Researcher: The binder, a nanobody, covers a surface of helices, loops and strand residues that mixes acidic side chains with exposed hydrophobic ones. It belongs to a receiver box response regulator from Natrialbaceae.

The target is: MQVLVAEDDEHINEMLVYRLETAGYDVISFQNGDECWEYLKDTDEPPDALLLDVMMPGMDGFDVLRRLREYDFDPEPAVIIVSGRGLEQDVLTGFDLGVDDYVTKPFSPSEVVARLRRILQ

The starting binder is: QVQLVESGGGLVQPGGSLRLSCAASGFTFSKQSMNWVRQPPGKGLEWVSAIARRGITSYYADSVEGRFTIIRDNDKKMVYLQMTSLKTEDTAVYYCARVIVLNFSTGEARFDPEGQGTQVTVSS

Here is the predicted structure of the unmutated complex.
Amino acid sequence: MQVLVAEDDEHINEMLVYRLETAGYDVISFQNGDECWEYLKDTDEPPDALLLDVMMPGMDGFDVLRRLREYDFDPEPAVIIVSGRGLEQDVLTGFDLGVDDYVTKPFSPSEVVARLRRILQ
Amino acid sequence: QVQLVESGGGLVQPGGSLRLSCAASGFTFSKQSMNWVRQPPGKGLEWVSAIARRGITSYYADSVEGRFTIIRDNDKKMVYLQMTSLKTEDTAVYYCARVIVLNFSTGEARFDPEGQGTQVTVSS
């Protein structure tokens, strides 16, 4: 199974990639929302899941999610939004855009793996 | 042509339990997050709970957290609200709703209920 990670913080990005690969996932990662979307738009094989940070250079995580859902992949990738903001309106915005799960920073890498396994099972 | 039909309300004593149901039709249910909202007597609509499209995660208003559980069944196109430890302030007409309209300036969420709702009354 392939997981896409979009996270602009280099250390968080590398930690997520390492932990997900150790858990047996194939990982592709970006630090920029625009590059993430260009990859998704051009790929013949979309990932099974995305971990999208909200705040990124270029498109933010909600912008990527919106475009992904409008693009109407089949099958649709699962999406977990990762955010340093725990605001109720951000959670509800994610739900409206079609997020599958939501994780706030700070987070445990083990929790992220567990949430992915639950969504992808 | 969207229909949301709420049921399961009734009269209960404080500390009691109820399970509300919402039957959905007229849209792609599995692609929509779902919400419960309520209207207490003489008040406007207030948001209660939301559940993501796959049912993996849910979110609750502070006033009901730990007492209420939102559940969905995408095969049956149903959403439920399991309510426990009911209080008199939980008295309201309860609605299920698809979309929450957020007021960006205030952060306020608004709903357009599409069904008749189901009355929950918590009284001695």

Modeller: Every structure and outcome here is a computed prediction, untested by experiment. Numbering runs sequentially along each chain, without an antibody scheme. Each candidate is compared with the baseline, the best design so far.

Researcher: Binder Phe104, in the CDR3 loop, has no stable target contact. What is the predicted binding consequence of F104Y?

Modeller: None, so the baseline stays. Tyr104 meets target Thr93, Asp96 and Leu97, hydrogen bonding to Asp96. Contacts lost elsewhere, with target Glu88 and Leu92, may offset that gain.

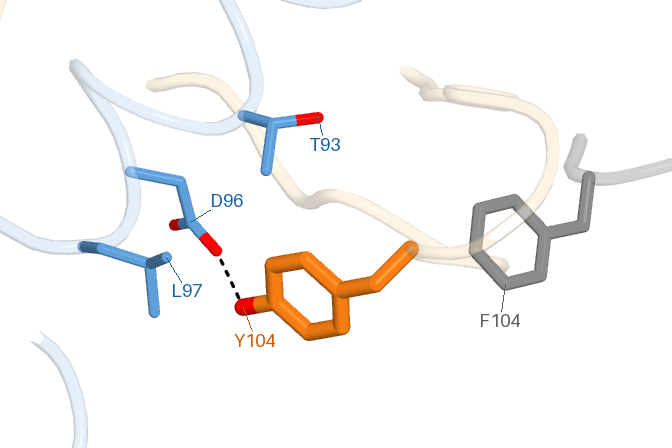
F104Y, old side chain gray and new orange, with target Thr93, Asp96 and Leu97 in blue. In every panel, a dashed line is a polar contact in that particular model; the discussion ignores those that don't recur across predictions.

Researcher: In CDR2, binder Arg53 forms a salt bridge with target Glu76, bonds to the Gly98 backbone and lies against the like-charged Arg69. Binder Ile100 grazes target Asp96. What's the verdict on R53Y with I100L?

Modeller: Unfavourable, with far weaker predicted binding. No reliable pose emerges, so contacts cannot show which edit is responsible.

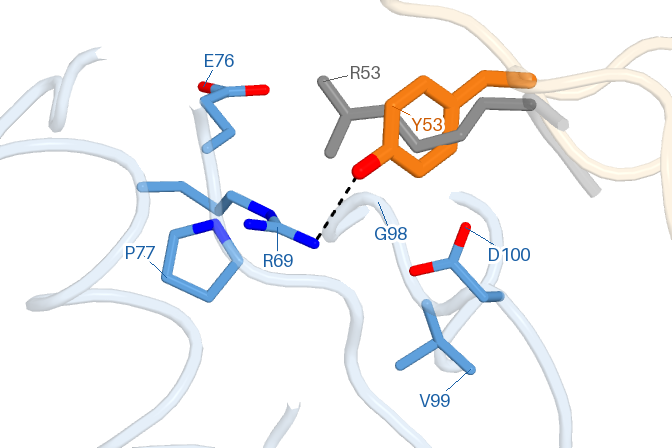
R53Y with target Arg69, Glu76, Gly98 and Asp100.

Researcher: Binder Gly107, in CDR3, just brushes target Gln89. Does G107S push predicted affinity up or down?

Modeller: Neither direction, it seems. The serine finds no lasting partner in this candidate, which may be why.

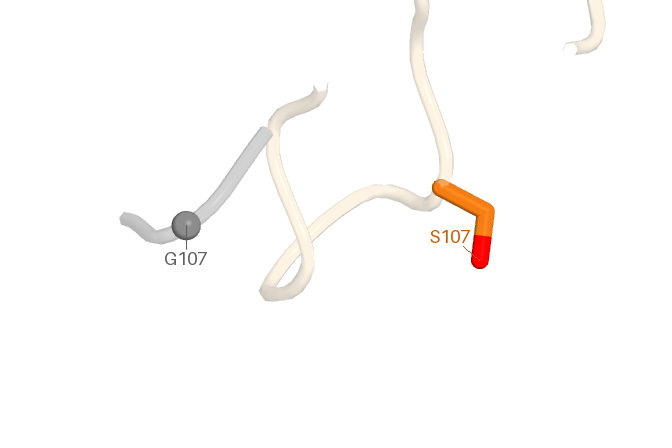
G107S, with no target residue near enough to draw.

Researcher: In CDR1, binder Ser33 touches target Phe95 and hydrogen bonds to its backbone. What is the expected binding consequence of combining S33A with F104Y and G107S?

Modeller: Improvement, and all three enter the baseline. Ala33 stays against Phe95 without the hydrogen bond. Tyr104 rests on target Thr93 and Leu97, while Ser107 touches target Gln89 and bonds to Asp90 and Thr93. Binder Val99 and Val101 also reach target Asp96. Alanine may suit the aromatic ring better, but without a candidate carrying S33A alone, its effect cannot be separated from cooperation among the edits.

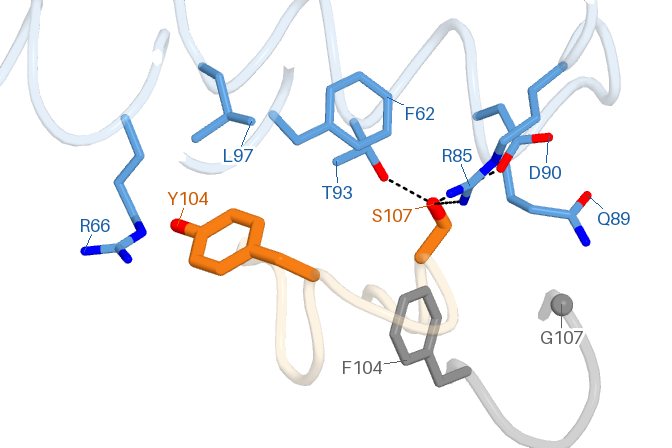
F104Y and G107S with target Gln89, Asp90, Thr93 and Leu97.

Researcher: What's the verdict on R53Q, replacing the binder arginine that meets target Arg69, Glu76 and Gly98?

Modeller: Unfavourable, with weaker modelled binding. Gln53 touches only Gly98, losing the salt bridge and backbone hydrogen bond. The smaller side chain probably covers too little of this patch.

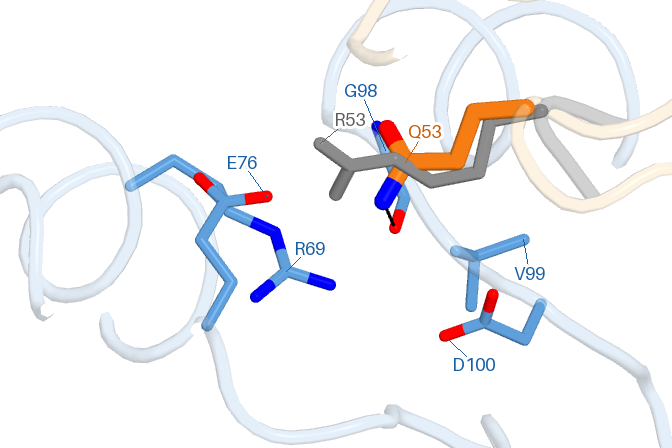
R53Q with target Arg69, Glu76 and Gly98.

Researcher: Binder Arg54 lies against target Ala78 and forms a salt bridge with Asp100. Does R54F move affinity up or down?

Modeller: Far down, in the prediction, with no trustworthy pose. A phenyl ring cannot pair with the aspartate's charge, which plausibly contributes.

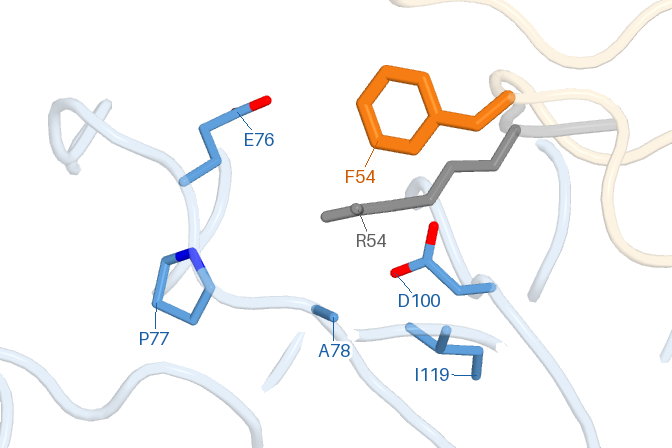
R54F with target Glu76, Ala78 and Asp100.

Researcher: Binder Ile56 leans on target Arg118 and Ile119, and binder Val99 on target Asp96. A verdict on the predicted effect of I56S with V99K?

Modeller: Decline. Ser56 trades that packing for a hydrogen bond to the target's Asp100 backbone. Lys99 holds no steady contact despite the acidic surface, and binder Tyr104 leaves target Thr93 and Leu97 for Gln89. Lost packing in either loop could be responsible.

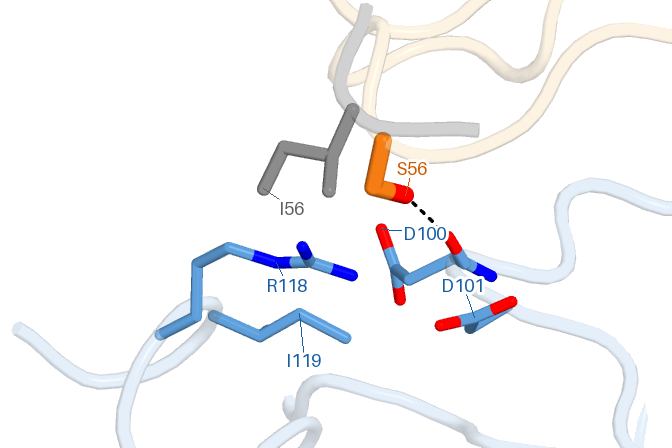
I56S with target Asp100, Arg118 and Ile119.

Researcher: Binder Ala52 touches target Phe95 and Asp100. Binder Thr57 touches Phe95 too and bonds to target Asp101, while binder Ser107 bonds to target Asp90 and Thr93. Your verdict on A52K, T57R and S107T together?

Modeller: Strongly unfavourable for predicted binding, and the pose is uncertain. Two long, charged side chains may crowd the Phe95 region, though no edit is isolated.

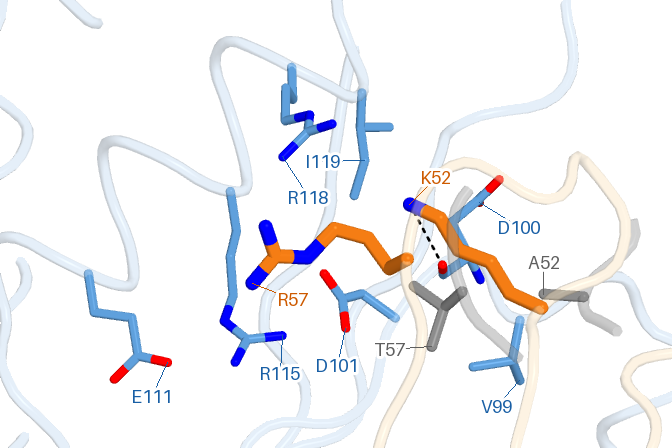
T57R and A52K with target Asp100, Asp101, Arg115 and Arg118.

Researcher: R54V, T57Y and S107K replace binder residues that pair with target Asp100, Asp101 and Asp90, respectively. Which way does expected affinity go?

Modeller: Sharply down. Val54 touches Asp100 without a salt bridge, Tyr57 lies against target Phe95, Asp101 and Tyr102 without threonine's hydrogen bond, and Lys107 has no stable partner. Together, those lost polar interactions probably outweigh the added packing.

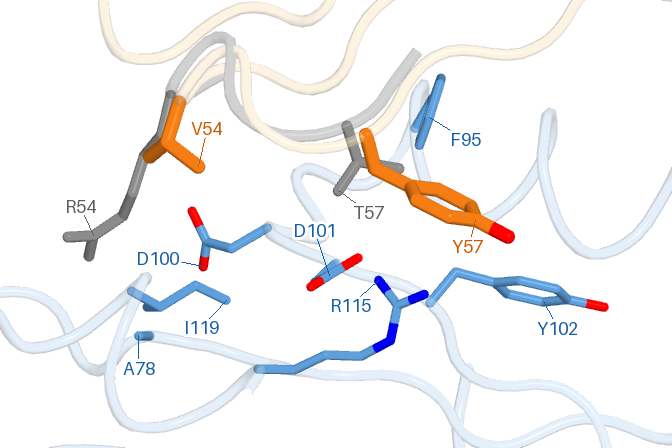
T57Y and R54V with target Phe95, Asp100, Asp101 and Tyr102.

Researcher: Binder Ala50 sits on target Phe95, while binder Tyr104 and Ser107 meet the target helix around Thr93. How would you sum up A50T, Y104H and S107W?

Modeller: A large decline in predicted binding. There is no dependable pose to explain it, although enlarging two small interface residues could cause crowding.

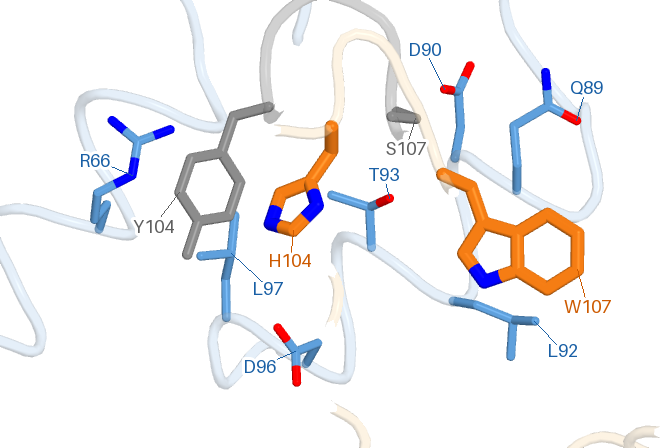
S107W and Y104H with target Gln89, Asp90, Thr93 and Leu97.

Researcher: Binder Ser58 skims target Phe95, and binder Tyr104 covers target Thr93 and Leu97. What's the verdict on S58K with Y104S?

Modeller: Unfavourable: modelled binding weakens. Neither new residue keeps a target contact, and the binder shifts. Losing the large side chain at 104 is a plausible cause, but the lysine may share the blame.

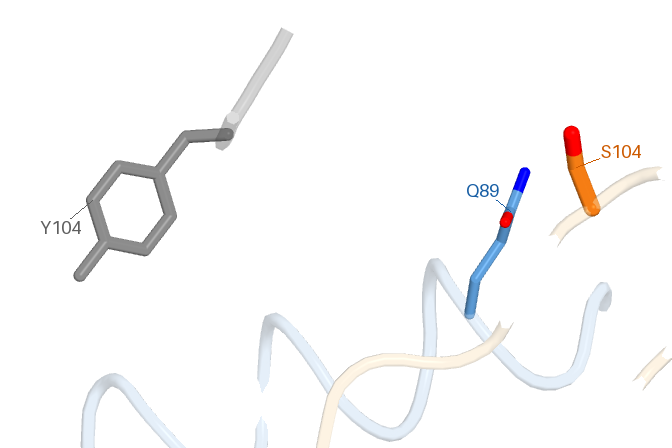
Y104S with target Gln89.

Researcher: Binder Ala109, in CDR3, has no consistent target contact. Does A109I push predicted affinity up or down?

Modeller: Up, by a lot, and it joins the baseline. Ile109 reaches target Gln89 and Leu92, probably burying helix surface that alanine is too short to cover. The backbone of binder Ser105 also gains a hydrogen bond to target Arg85, though binder Arg53 and Thr57 give up some contacts.

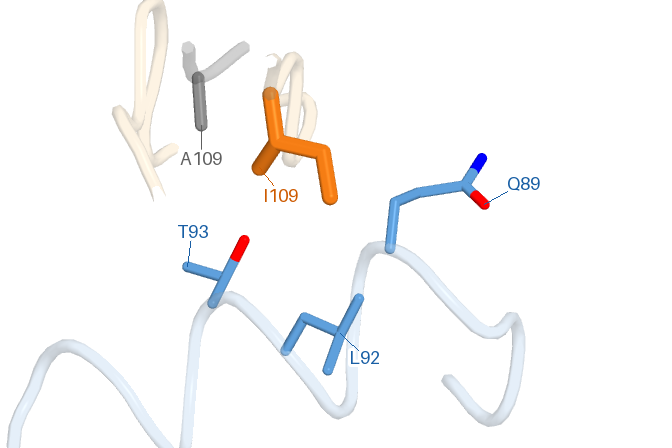
A109I with target Gln89, Leu92 and Thr93.

Researcher: Binder Ala33 rests on target Phe95. Binder Thr57 now touches target Asp101 and bonds to the Asp100 backbone. What is the binding consequence of A33N with T57H?

Modeller: A steep predicted decline, with no credible pose. Both replacements are larger and may fit poorly, but their effects cannot be separated.

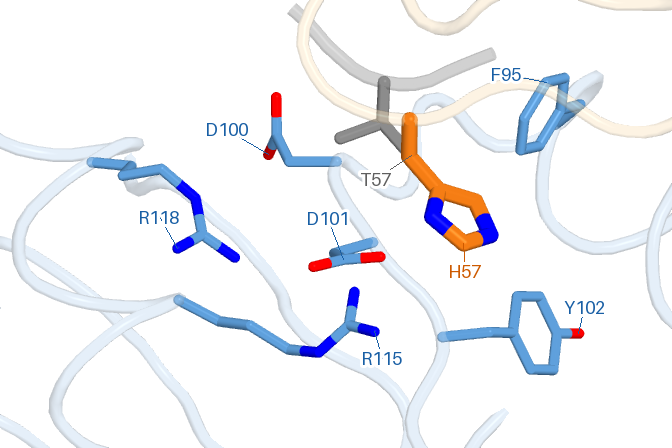
T57H with target Phe95, Asp100 and Asp101.

Researcher: Binder Ser107 now hydrogen bonds to target Arg85, Asp90 and Thr93. Your verdict on S107D?

Modeller: Unfavourable, with much weaker computed binding. Asp107 loses the whole network. A carboxylate normally cannot donate a hydrogen bond as serine does, and target Asp90 probably repels it.

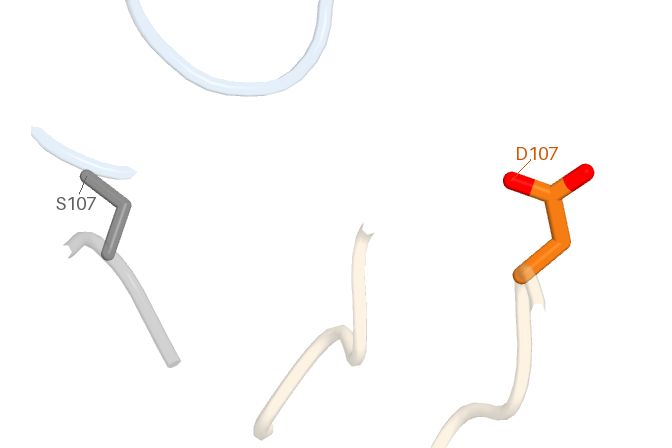
S107D, with no target residue within drawing range.

Researcher: Binder Arg53 retains its salt bridge to target Glu76, beside Arg69 and Gly98. Binder Tyr104 touches target Thr93 and Leu97 and bonds to Asp96. Do R53W and Y104L send affinity up or down?

Modeller: Up, in the prediction, and both enter the baseline. Trp53 spreads over target Arg69, Glu76 and Gly98, hydrogen bonding to the Gly98 backbone and Asp100. Leu104 meets target Phe62 and Leu97. Broad packing without repulsion from Arg69 may repay the lost salt bridge, and leucine may suit its hydrophobic neighbours, but neither edit earns the credit alone.

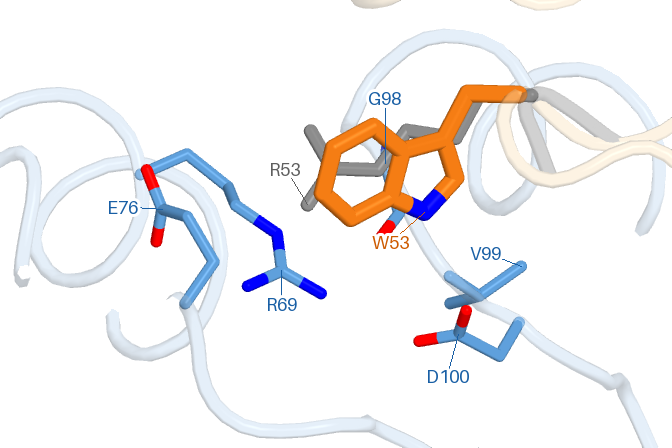
R53W with target Arg69, Glu76, Gly98 and Asp100.

Researcher: Binder Ser105 bonds through its backbone to target Arg85. What is the predicted effect of S105Q?

Modeller: None, and the baseline keeps serine. Gln105 makes the same backbone bond, so the side chain probably matters little.

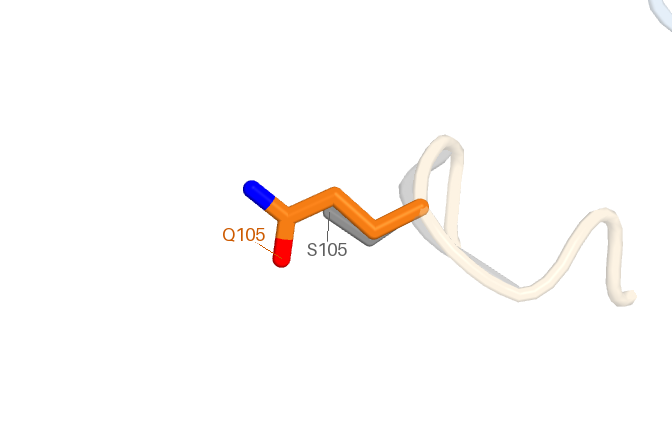
S105Q, with no target residue close enough to show.

Researcher: Which design is best overall?

Modeller: The one carrying S33A, R53W, Y104L, G107S and A109I, with Leu104 standing where the start has phenylalanine. Its predicted binding is far better than the start's, and its interface is modelled confidently.

Its sequence is: QVQLVESGGGLVQPGGSLRLSCAASGFTFSKQAMNWVRQPPGKGLEWVSAIAWRGITSYYADSVEGRFTIIRDNDKKMVYLQMTSLKTEDTAVYYCARVIVLNLSTSEIRFDPEGQGTQVTVSS

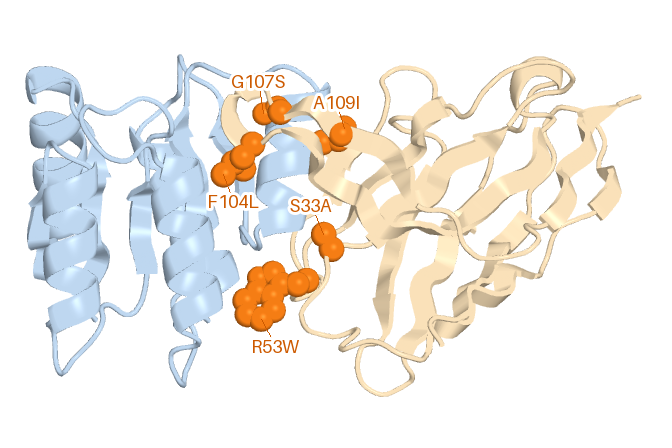
The final complex, target pale blue and binder pale orange, with side chains that differ from the start as orange spheres.

Researcher: What does this target want from a binder?

Modeller: The predictions favour small residues at binder positions 33, 50 and 52 around target Phe95, with larger hydrophobic ones nearby. Binder Trp47, Tyr59, Ile109 and Phe111 gather around target Leu92, and Ile109 gives the clearest gain from a single edit. Binder Leu104 covers target Phe62 and Leu97, while binder Ile56 covers target Arg118 and Ile119.

They also favour particular polar partners on the binder: Arg54 for target Asp100, Thr57 for that residue's backbone, and the small hydroxyl side chain of Ser107 for target Arg85, Asp90 and Thr93. Binder position 53 does well with tryptophan or arginine, both of which span the target's Arg69 and Glu76.

They disfavour glutamine at binder position 53, phenylalanine at 54 and aspartate at 107. Less certainly, since those edits come in groups, they argue against added bulk around target Phe95, serine at binder positions 56 or 104, and extra positive charges without a well-placed partner.